# Fitting a nanobody to a helical surface of VPS34

The surface this nanobody covers is made of helices, with charged and polar side chains mixed among hydrophobic ones. It belongs to the PI3K/PI4K catalytic domain of the probable phosphatidylinositol 3-kinase VPS34 homolog from Encephalitozoon cuniculi. All structures and binding effects here are inferred by computation, not observed.

Target sequence: IFPEIEIFPSSTFPILVPLRTDRGVSRIIYKKGDDLTRDLFVLETIRYMSRLMGVDLVTYKVIPLSRKEGIVEVVDGIDFTRIRSRKDLEMYIEEDRDPRHQESFEKRKVFVSTLCGYSVACYVMGIGDRNPGNMMVTRDGKFFHIDFSHVFGRDPKPISSRITIARPIRDYLVNDELIYQDFLARSGEAFLQIRRSCRKIFVLWCILAQNRIFQFDLNEIIPFAQARLRMEMSEQRALELFEKEIRGAVGSLK

Starting nanobody: EVQLVESGGGLVQPGGSLRLSCAASGFTFFTSVFSWVRQAPGKGLEWIGRILQGGSTVYNPSLKSLVTISRDNSKNTLYLQMNSLRAEDTATYYCAKENLGIFSPNLLDGLDYWGQGTTVTVSS

Predicted complex (target, then binder):
């Protein structure tokens, strides 16, 4: 394999390395200056949450080489530095002006479902530092997050926003009442599925914690998740409060 | 079996108020999403509004000022409060349960179980 090397302008200067395989060309990023064990922990949790909620959430492979460097799989898609408006988003996930066209409807369904799943996952794990460069969409409409440097409340502004929804997405949801209602209902369902299965997630975390490369304290992250899931309340009350959170995330800049 | 039974319809004077009820049975109520829909005589179905699992509501913009949807999970009952009623609000009113497995641009296509309706007549 003869990789072409590209250096991205960022504070860590990641290097894109194309790899030729018997199934085609795959891309990896060599990252220096980042501790990717947090990303690995979060991604393993998201894979499990994807199964628990029944939504096909995109994840990617991460191989920490040390506490300061590692390899990240590139998933093809575009980020929200490229999708700057509602119309940009519509062009990417709705290829037809008629919303009743079958192909456009299926891509929209995929987008809304994965948006719901990732919103719940990020909420439960307190995934912060969400900006347009950390949110992406695949060609088949799957929404996903990358770069999990700030988790479990280690955000510079941990109280200001518990659920972050990019402006083009907020405008997209508000512009179509049917889509917005569907997003709200499916997000509530995903939240309940995770809340009901939270002990399975905590068991996973106990298993992962046996590997000393992970720097998470179970005595901190489990209570954090329990608070986000409102485990001290009835299921009905927890759902009411979650629903207010997600509505607030969409409608805060009316 | 899934059942939805509306009640509380009848004759009301213009400007009056009325509260409709929808008693539900045969499924888990508090995890379900519901809509109210009406059909005026000789007209098509008109979606009124929706209430989510957590109690949040979304309304048809043209009816938003006239209606309030609520739910009482302890009684498995849905409510539609209507105020300042006019003759044009004369209709058969239905409650309906949503099927979240259906994703459609038409709000009515996602409603898989319907009540038989209750008739409201607004007349002086």
């Amino acid at each position: 394999i003869f990789p072409e090397i590209e250096i991205f302008p960022s504070s860590t200067f990641p290097i894109l390395v194309p790899l030729r395989t018997d199934r085609g060309v795959s891309r990896i990023i060599y990252k220096k200056g980042d501790d990717l064990t947090r990303d690995l922990f979060v991604l393993e949790t998201i894979r499990y949450m994807s199964r628990l909620m029944g939504v096909d959430l995109v994840t990617y492979k991460v191989i920490p080489l040390s506490r300061k460097e590692g390899i990240v799989e590139v998933v093809d898609g575009i980020d929200f530095t490229r999708i700057r408006s509602r119309k940009d988003l519509e062009m990417y996930i709705e290829e037809d002006r008629d919303p009743r066209h079958q192909e456009s409807f299926e891509k929209r369904k995929v987008f809304v479902s994965t948006l719901c799943g990732y919103s719940v996952a990020c909420y439960v794990m307190g995934i912060g530092d969400r900006n347009p460069g950390n949110m992406m969409v695949t060609r088949d409409g799957k929404f996903f997050h990358i770069d999990f440097s700030h988790v479990f409340g280690r955000d510079p502004k941990p109280i200001s926003s518990r659920i972050t929804i990019a402006r083009p997405i907020r405008d997209y949801l508000v512009n179509d009442e049917l889509i917005y209602q569907d997003f709200l209902a499916r997000s509530g369902e995903a939240f309940l599925q995770i809340r009901r299965s939270c002990r399975k997630i905590f068991v996973l975390w106990c298993i992962l914690a046996q590997n000393r490369i992970f720097q998470f304290d179970l005595n901190e992250i489990i209570p954090f998740a329990q608070a986000r899931l409102r485990m001290e309340m009835s299921e009905q009350r927890a759902l009411e409060l979650f629903e207010k959170e997600i509505r607030g995330a969409v409608g805060s800049l009316k | 079996e899934v059942q939805l039974v509306e009640s509380g319809g009848g004759l009301v004077q213009p400007g009056g108020s009325l509260r409709l009820s929808c008693a539900a049975s045969g499924f888990t109520f508090f995890t379900s999403v519901f809509s109210w829909v009406r059909q005026a005589p000789g007209k098509g179905l008109e979606w009124i509004g929706r209430i989510l699992q957590g109690g949040s509501t979304v309304y048809n913009p043209s009816l938003k000022s006239l209606v309030t949807i609520s739910r009482d999970n302890s009684k498995n009952t849905l409510y539609l409060q209507m105020n300042s009623l006019r003759a044009e609000d004369t209709a058969t009113y239905y409650c309906a349960k949503e099927n979240l497995g259906i994703f459609s641009p038409n709000l009515l296509d996602g409603l898989d179980y319907w009540g038989q309706g209750t008739t409201v007549t607004v007349s002086s």

Numbering runs sequentially along each chain and follows no antibody scheme. Each variant makes one replacement in the running best, initially the starting nanobody.

## Asn106→Ile

Problem: Asn106 lies in CDR3, the binder's third variable loop. Its contacts are unknown because the starting design cannot be placed reliably on the target. Is tighter or looser binding predicted after Asn106→Ile?

Solution: Looser. The variant's placement is also uncertain, so contacts offer no explanation. Asn106 stays.

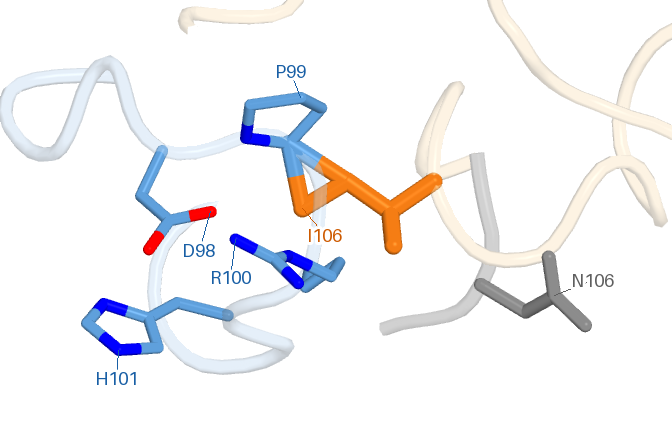
Asn106→Ile near target Asp98, Pro99, Arg100 and His101, with the old binder overlaid on the new placement, the old side chain gray, the new one orange and target residues blue. Each close-up shows one of several predicted models, with close polar atoms joined by dashes; the description keeps to bonds found in a majority of the models.

## Pro105→Met

Problem: Binder Pro105, also in CDR3, has no dependable contacts to go by. Rate Pro105→Met, which trades a rigid ring for a flexible chain: helps, hurts, or neutral?

Solution: It hurts predicted binding. Proline may help shape the loop, but without a reliable complex that is a guess. Pro105 stays.

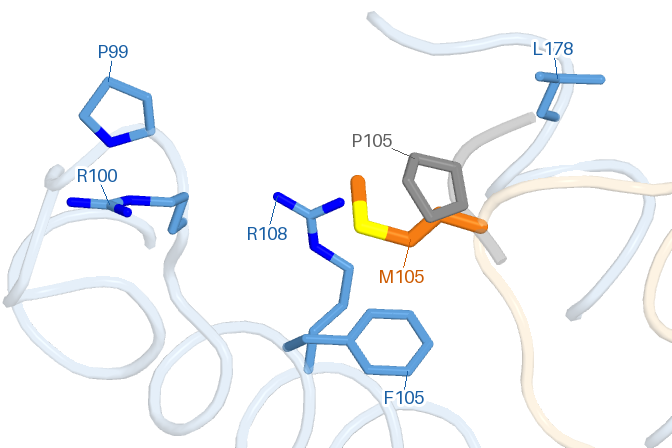
Pro105→Met, with target Pro99, Arg100, Phe105, Arg108 and Leu178.

## Gln53→Leu

Problem: The partners of binder Gln53, in CDR2, are likewise unsettled. True or false: the Gln53→Leu variant is predicted to bind less tightly than the running best.

Solution: True. Leucine gives up a hydrogen-bonding amide, though neither model is firm enough to show whether that matters. Gln53 is retained.

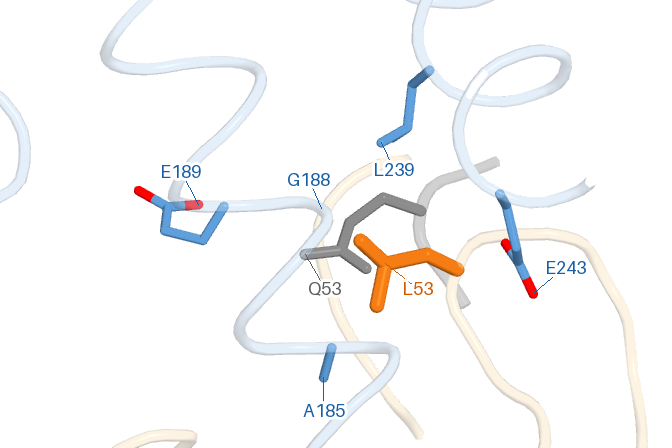
Gln53→Leu, with target Ala185, Gly188, Glu189, Leu239 and Glu243.

## Ile102→Glu

Problem: Binder Ile102 is a hydrophobic CDR3 residue with undetermined contacts. What is the computed effect of Ile102→Glu on binding?

Solution: Negative. The binder still has no clear position on the target, so the cause remains open. Ile102 stays.

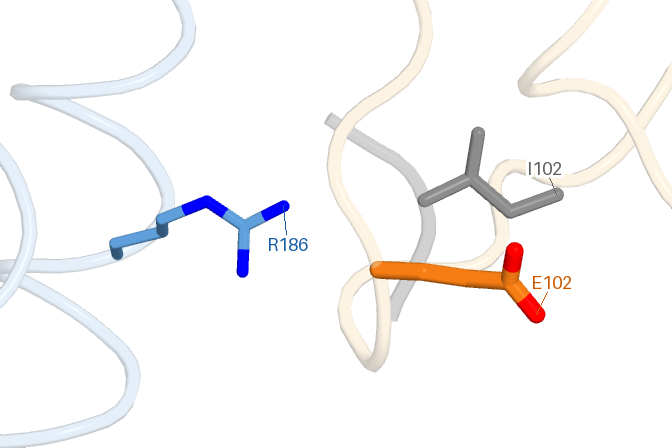
Ile102→Glu, with target Arg186.

## Gly110→Arg

Problem: Binder Gly110, in CDR3, has no side chain and no established partner. Would Gly110→Arg be expected to raise or lower binding?

Solution: Raise it, most likely by a wide margin. The complex is now well defined, with Arg110 forming a salt bridge to target Asp182. That pairing plausibly anchors the loop and outweighs repulsion from nearby target Arg186. This variant becomes the running best.

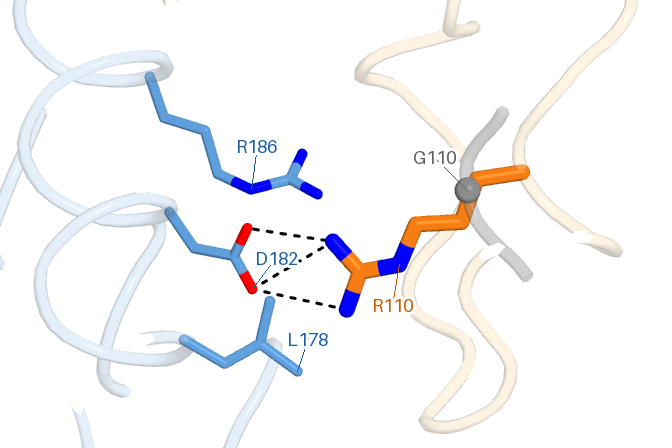
Gly110→Arg, with target Leu178, Asp182 and Arg186.

## Arg110→Tyr

Problem: Binder Arg110 pairs with target Asp182 while lying near the positive charge of target Arg186. Is modelled binding tighter or looser after Arg110→Tyr?

Solution: Much looser, even though tyrosine rests against target Leu178 and Asp182 and hydrogen-bonds to the latter. Other contacts shift too: binder Leu52 moves from target Gln181 to Glu243, and binder Ser56 loses its bond to target Arg247. A neutral hydrogen bond appears to be a poor substitute for the charge pair. Arg110 stays.

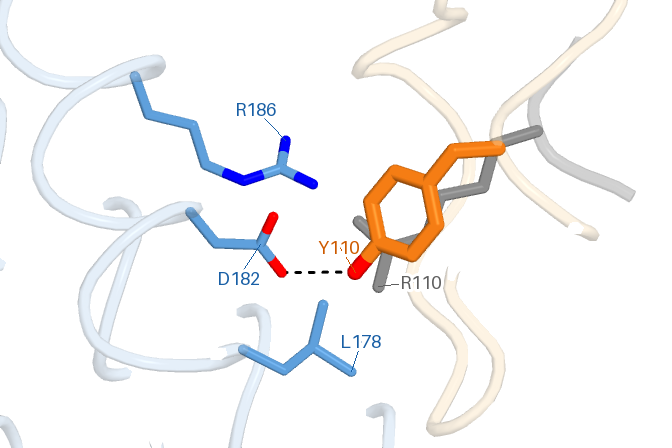
Arg110→Tyr, with target Leu178, Asp182 and Arg186.

## Arg110→Ala

Problem: Arg110→Ala removes both the binder side chain's attraction to target Asp182 and its repulsion from target Arg186. True or false: this variant is predicted to bind less tightly than the running best.

Solution: True, and by a lot. Alanine makes no lasting contact with the target, although binder Arg50 now leans on target Gln181. Taken together, glycine, tyrosine and alanine suggest that this position needs a positive charge that reaches Asp182. Arg110 is kept.

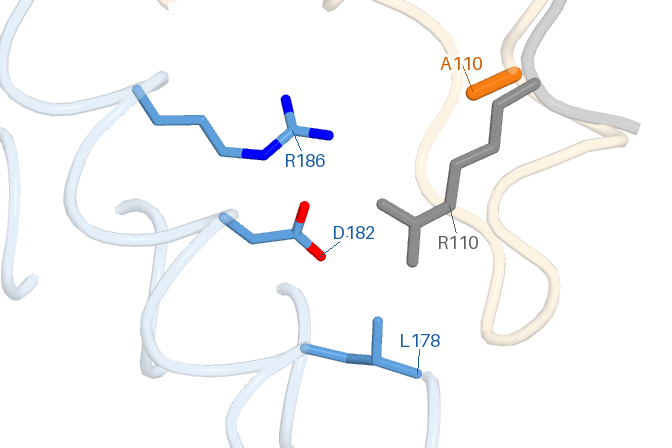
Arg110→Ala, with target Leu178, Asp182 and Arg186.

## Ser56→Gln

Problem: Binder Ser56, in CDR2, hydrogen-bonds to target Arg247. What is the predicted effect of Ser56→Gln on binding?

Solution: Neutral. Glutamine lies against Arg247 without the hydrogen bond, so that bond may be worth little or be offset by the packing. Ser56 stays.

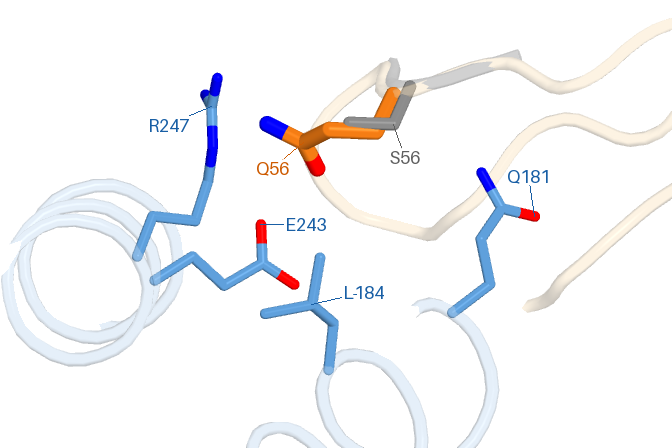
Ser56→Gln, with target Gln181, Leu184, Glu243 and Arg247.

## Val58→Leu

Problem: Binder Val58, in CDR2, sits against target Glu177 and Gln181. Would Val58→Leu be expected to raise or lower binding?

Solution: Raise it, most likely. Leucine keeps both contacts and also reaches target Leu178. The longer side chain probably buries more hydrophobic surface against this helix. Leu58 joins Arg110 in the running best.

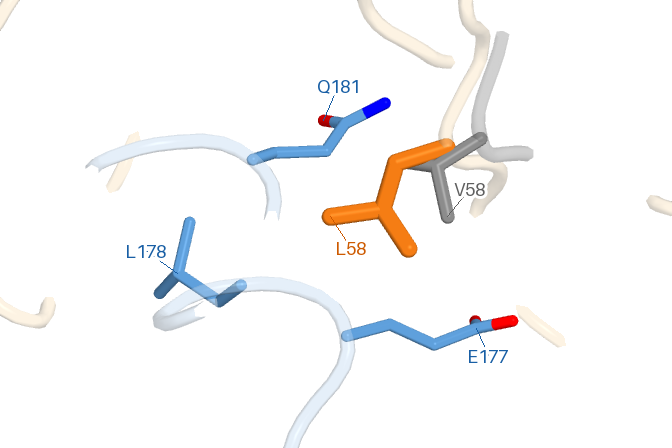
Val58→Leu, with target Glu177, Leu178 and Gln181.

## Gly101→Asp

Problem: Binder Gly101, in CDR3, only grazes target Lys109. Is tighter or looser binding predicted after Gly101→Asp?

Solution: Neither, really. The aspartate lands near another negative charge, target Glu189, while binder Phe103 gains contact with target Val112. The repulsion and the extra packing may cancel. Gly101 stays.

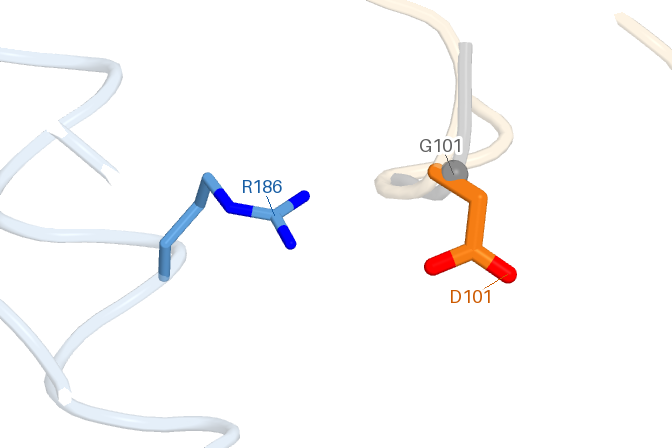
Gly101→Asp, with target Arg186.

## Thr31→Ser

Problem: Binder Thr31, in CDR1, rests on target Leu192. Rate Thr31→Ser, which removes a methyl group: helps, hurts, or neutral?

Solution: It helps predicted binding. Serine only brushes target Leu192, Arg196 and Leu239, so the contacts do not readily explain the gain. Perhaps a smaller residue lets the loop settle more comfortably. Ser31 is carried forward.

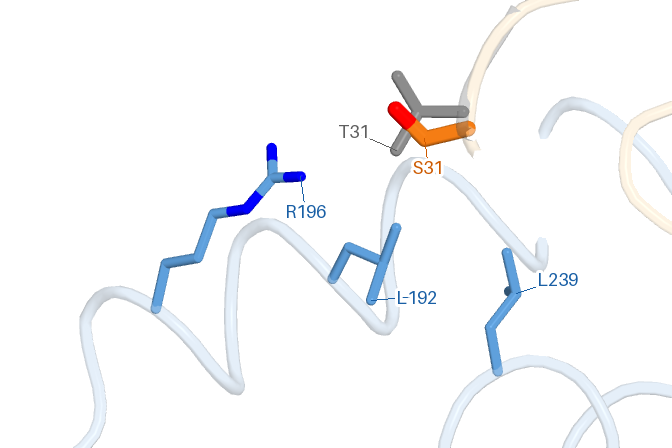
Thr31→Ser, with target Leu192, Arg196 and Leu239.

## Ile102→Asp

Problem: In the running best, binder Ile102 makes glancing contact with target Arg186. True or false: the Ile102→Asp variant is predicted to bind less tightly.

Solution: False; computed binding is roughly equal. Aspartate skims target Phe105 and Lys109. Elsewhere, binder Phe103 gains contact with target Ser113, and binder Ser56 loses a hydrogen bond to target Gln181. Position 102 seems peripheral here. The earlier setback with glutamate involves a longer side chain and a different parent design, so it need not imply a rule against acids. Ile102 stays.

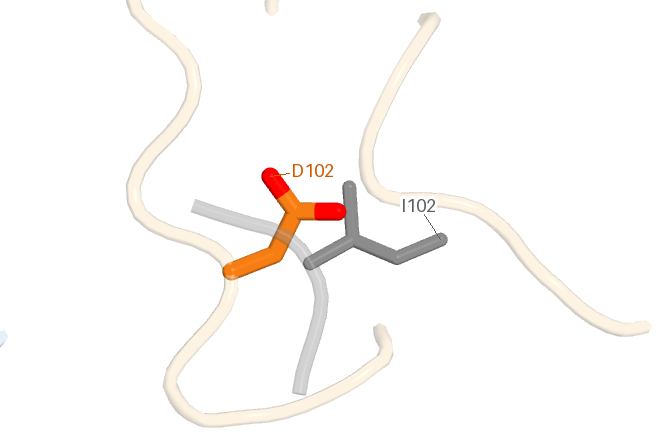
Ile102→Asp, with no target residue near enough to be drawn.

## Ser56→Gly

Problem: Binder Ser56 now hydrogen-bonds to both Gln181 and Arg247 of the target. What is the expected effect of Ser56→Gly on binding?

Solution: Neutral. Glycine has only faint contact with either residue. Since both a larger and a smaller replacement are tolerated, serine's bonds probably add little, perhaps because water can satisfy the same partners. Ser56 is retained.

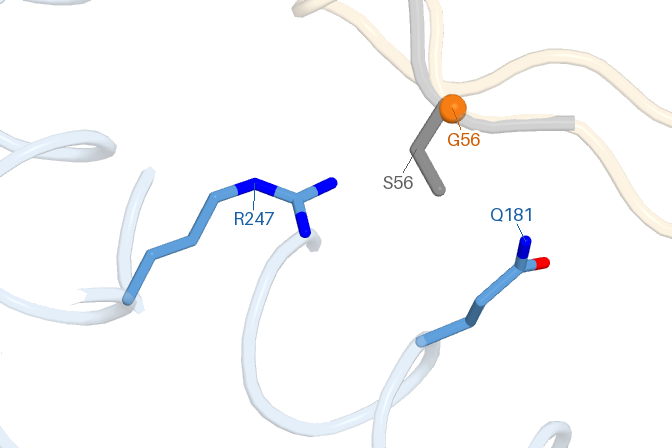
Ser56→Gly, with target Gln181 and Arg247.

## Ser104→Leu

Problem: Binder Ser104, in CDR3, just reaches target Phe105. Would Ser104→Leu be expected to raise or lower binding?

Solution: Neither; predicted binding is about unchanged. Leucine's contact with Phe105 is also slight, and a new backbone hydrogen bond from binder Ser56 to target Gln181 brings no evident benefit. The added hydrophobic bulk probably goes largely unburied. Ser104 stays.

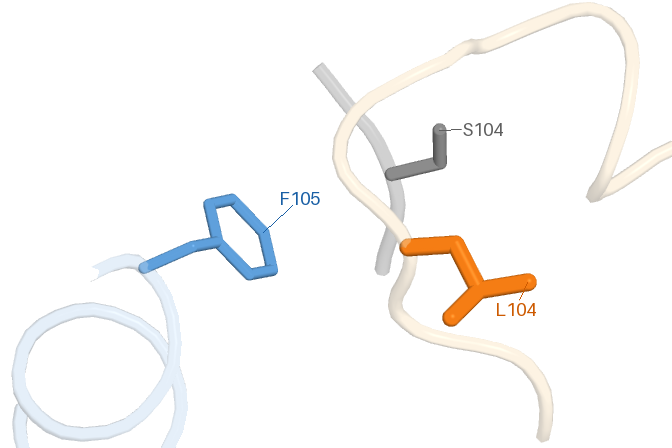
Ser104→Leu, with target Phe105.

## Thr31→Ser + Val58→Leu + Gly110→Arg

The best design overall combines these three replacements. It is predicted to bind far better than the start, with a confidently modelled interface.

Final nanobody: EVQLVESGGGLVQPGGSLRLSCAASGFTFFSSVFSWVRQAPGKGLEWIGRILQGGSTLYNPSLKSLVTISRDNSKNTLYLQMNSLRAEDTATYYCAKENLGIFSPNLLDRLDYWGQGTTVTVSS

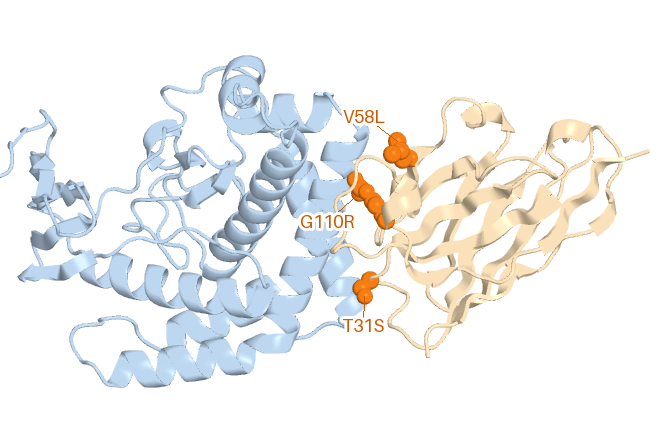
The whole final complex, with the target pale blue, the binder pale orange and the side chains from Thr31→Ser + Val58→Leu + Gly110→Arg as orange spheres.

## What this target wants from a binder

Above all, the predictions favor arginine at binder position 110, facing target Asp182, which also forms a salt bridge with binder Arg50. They prefer leucine to valine at 58, where it reaches target Leu178, and serine to threonine at 31.

Hydrophobic residues supply much of the remaining modelled interface. Binder Phe103 nestles among target Phe105, Lys109, Val112, Asp182 and Arg186, while binder Phe30 covers target Glu235, Gln236 and Leu239. Binder Leu52, Pro105 and Leu107 meet target Leu184, Phe105 and Leu178, respectively. Among the polar contacts, binder Gln53 hydrogen-bonds to the backbone of target Ala185. Of these binder residues, only Gln53 and Pro105 are tested, both in the uncertain starting complex.

Positions 56, 101, 102 and 104 tolerate the replacements tried with Arg110 in place, without predicted gain. The predictions advise most strongly against trading Arg110 for an uncharged residue. They also disfavor leucine at 53, glutamate at 102, methionine at 105 and isoleucine at 106, at least in the starting nanobody.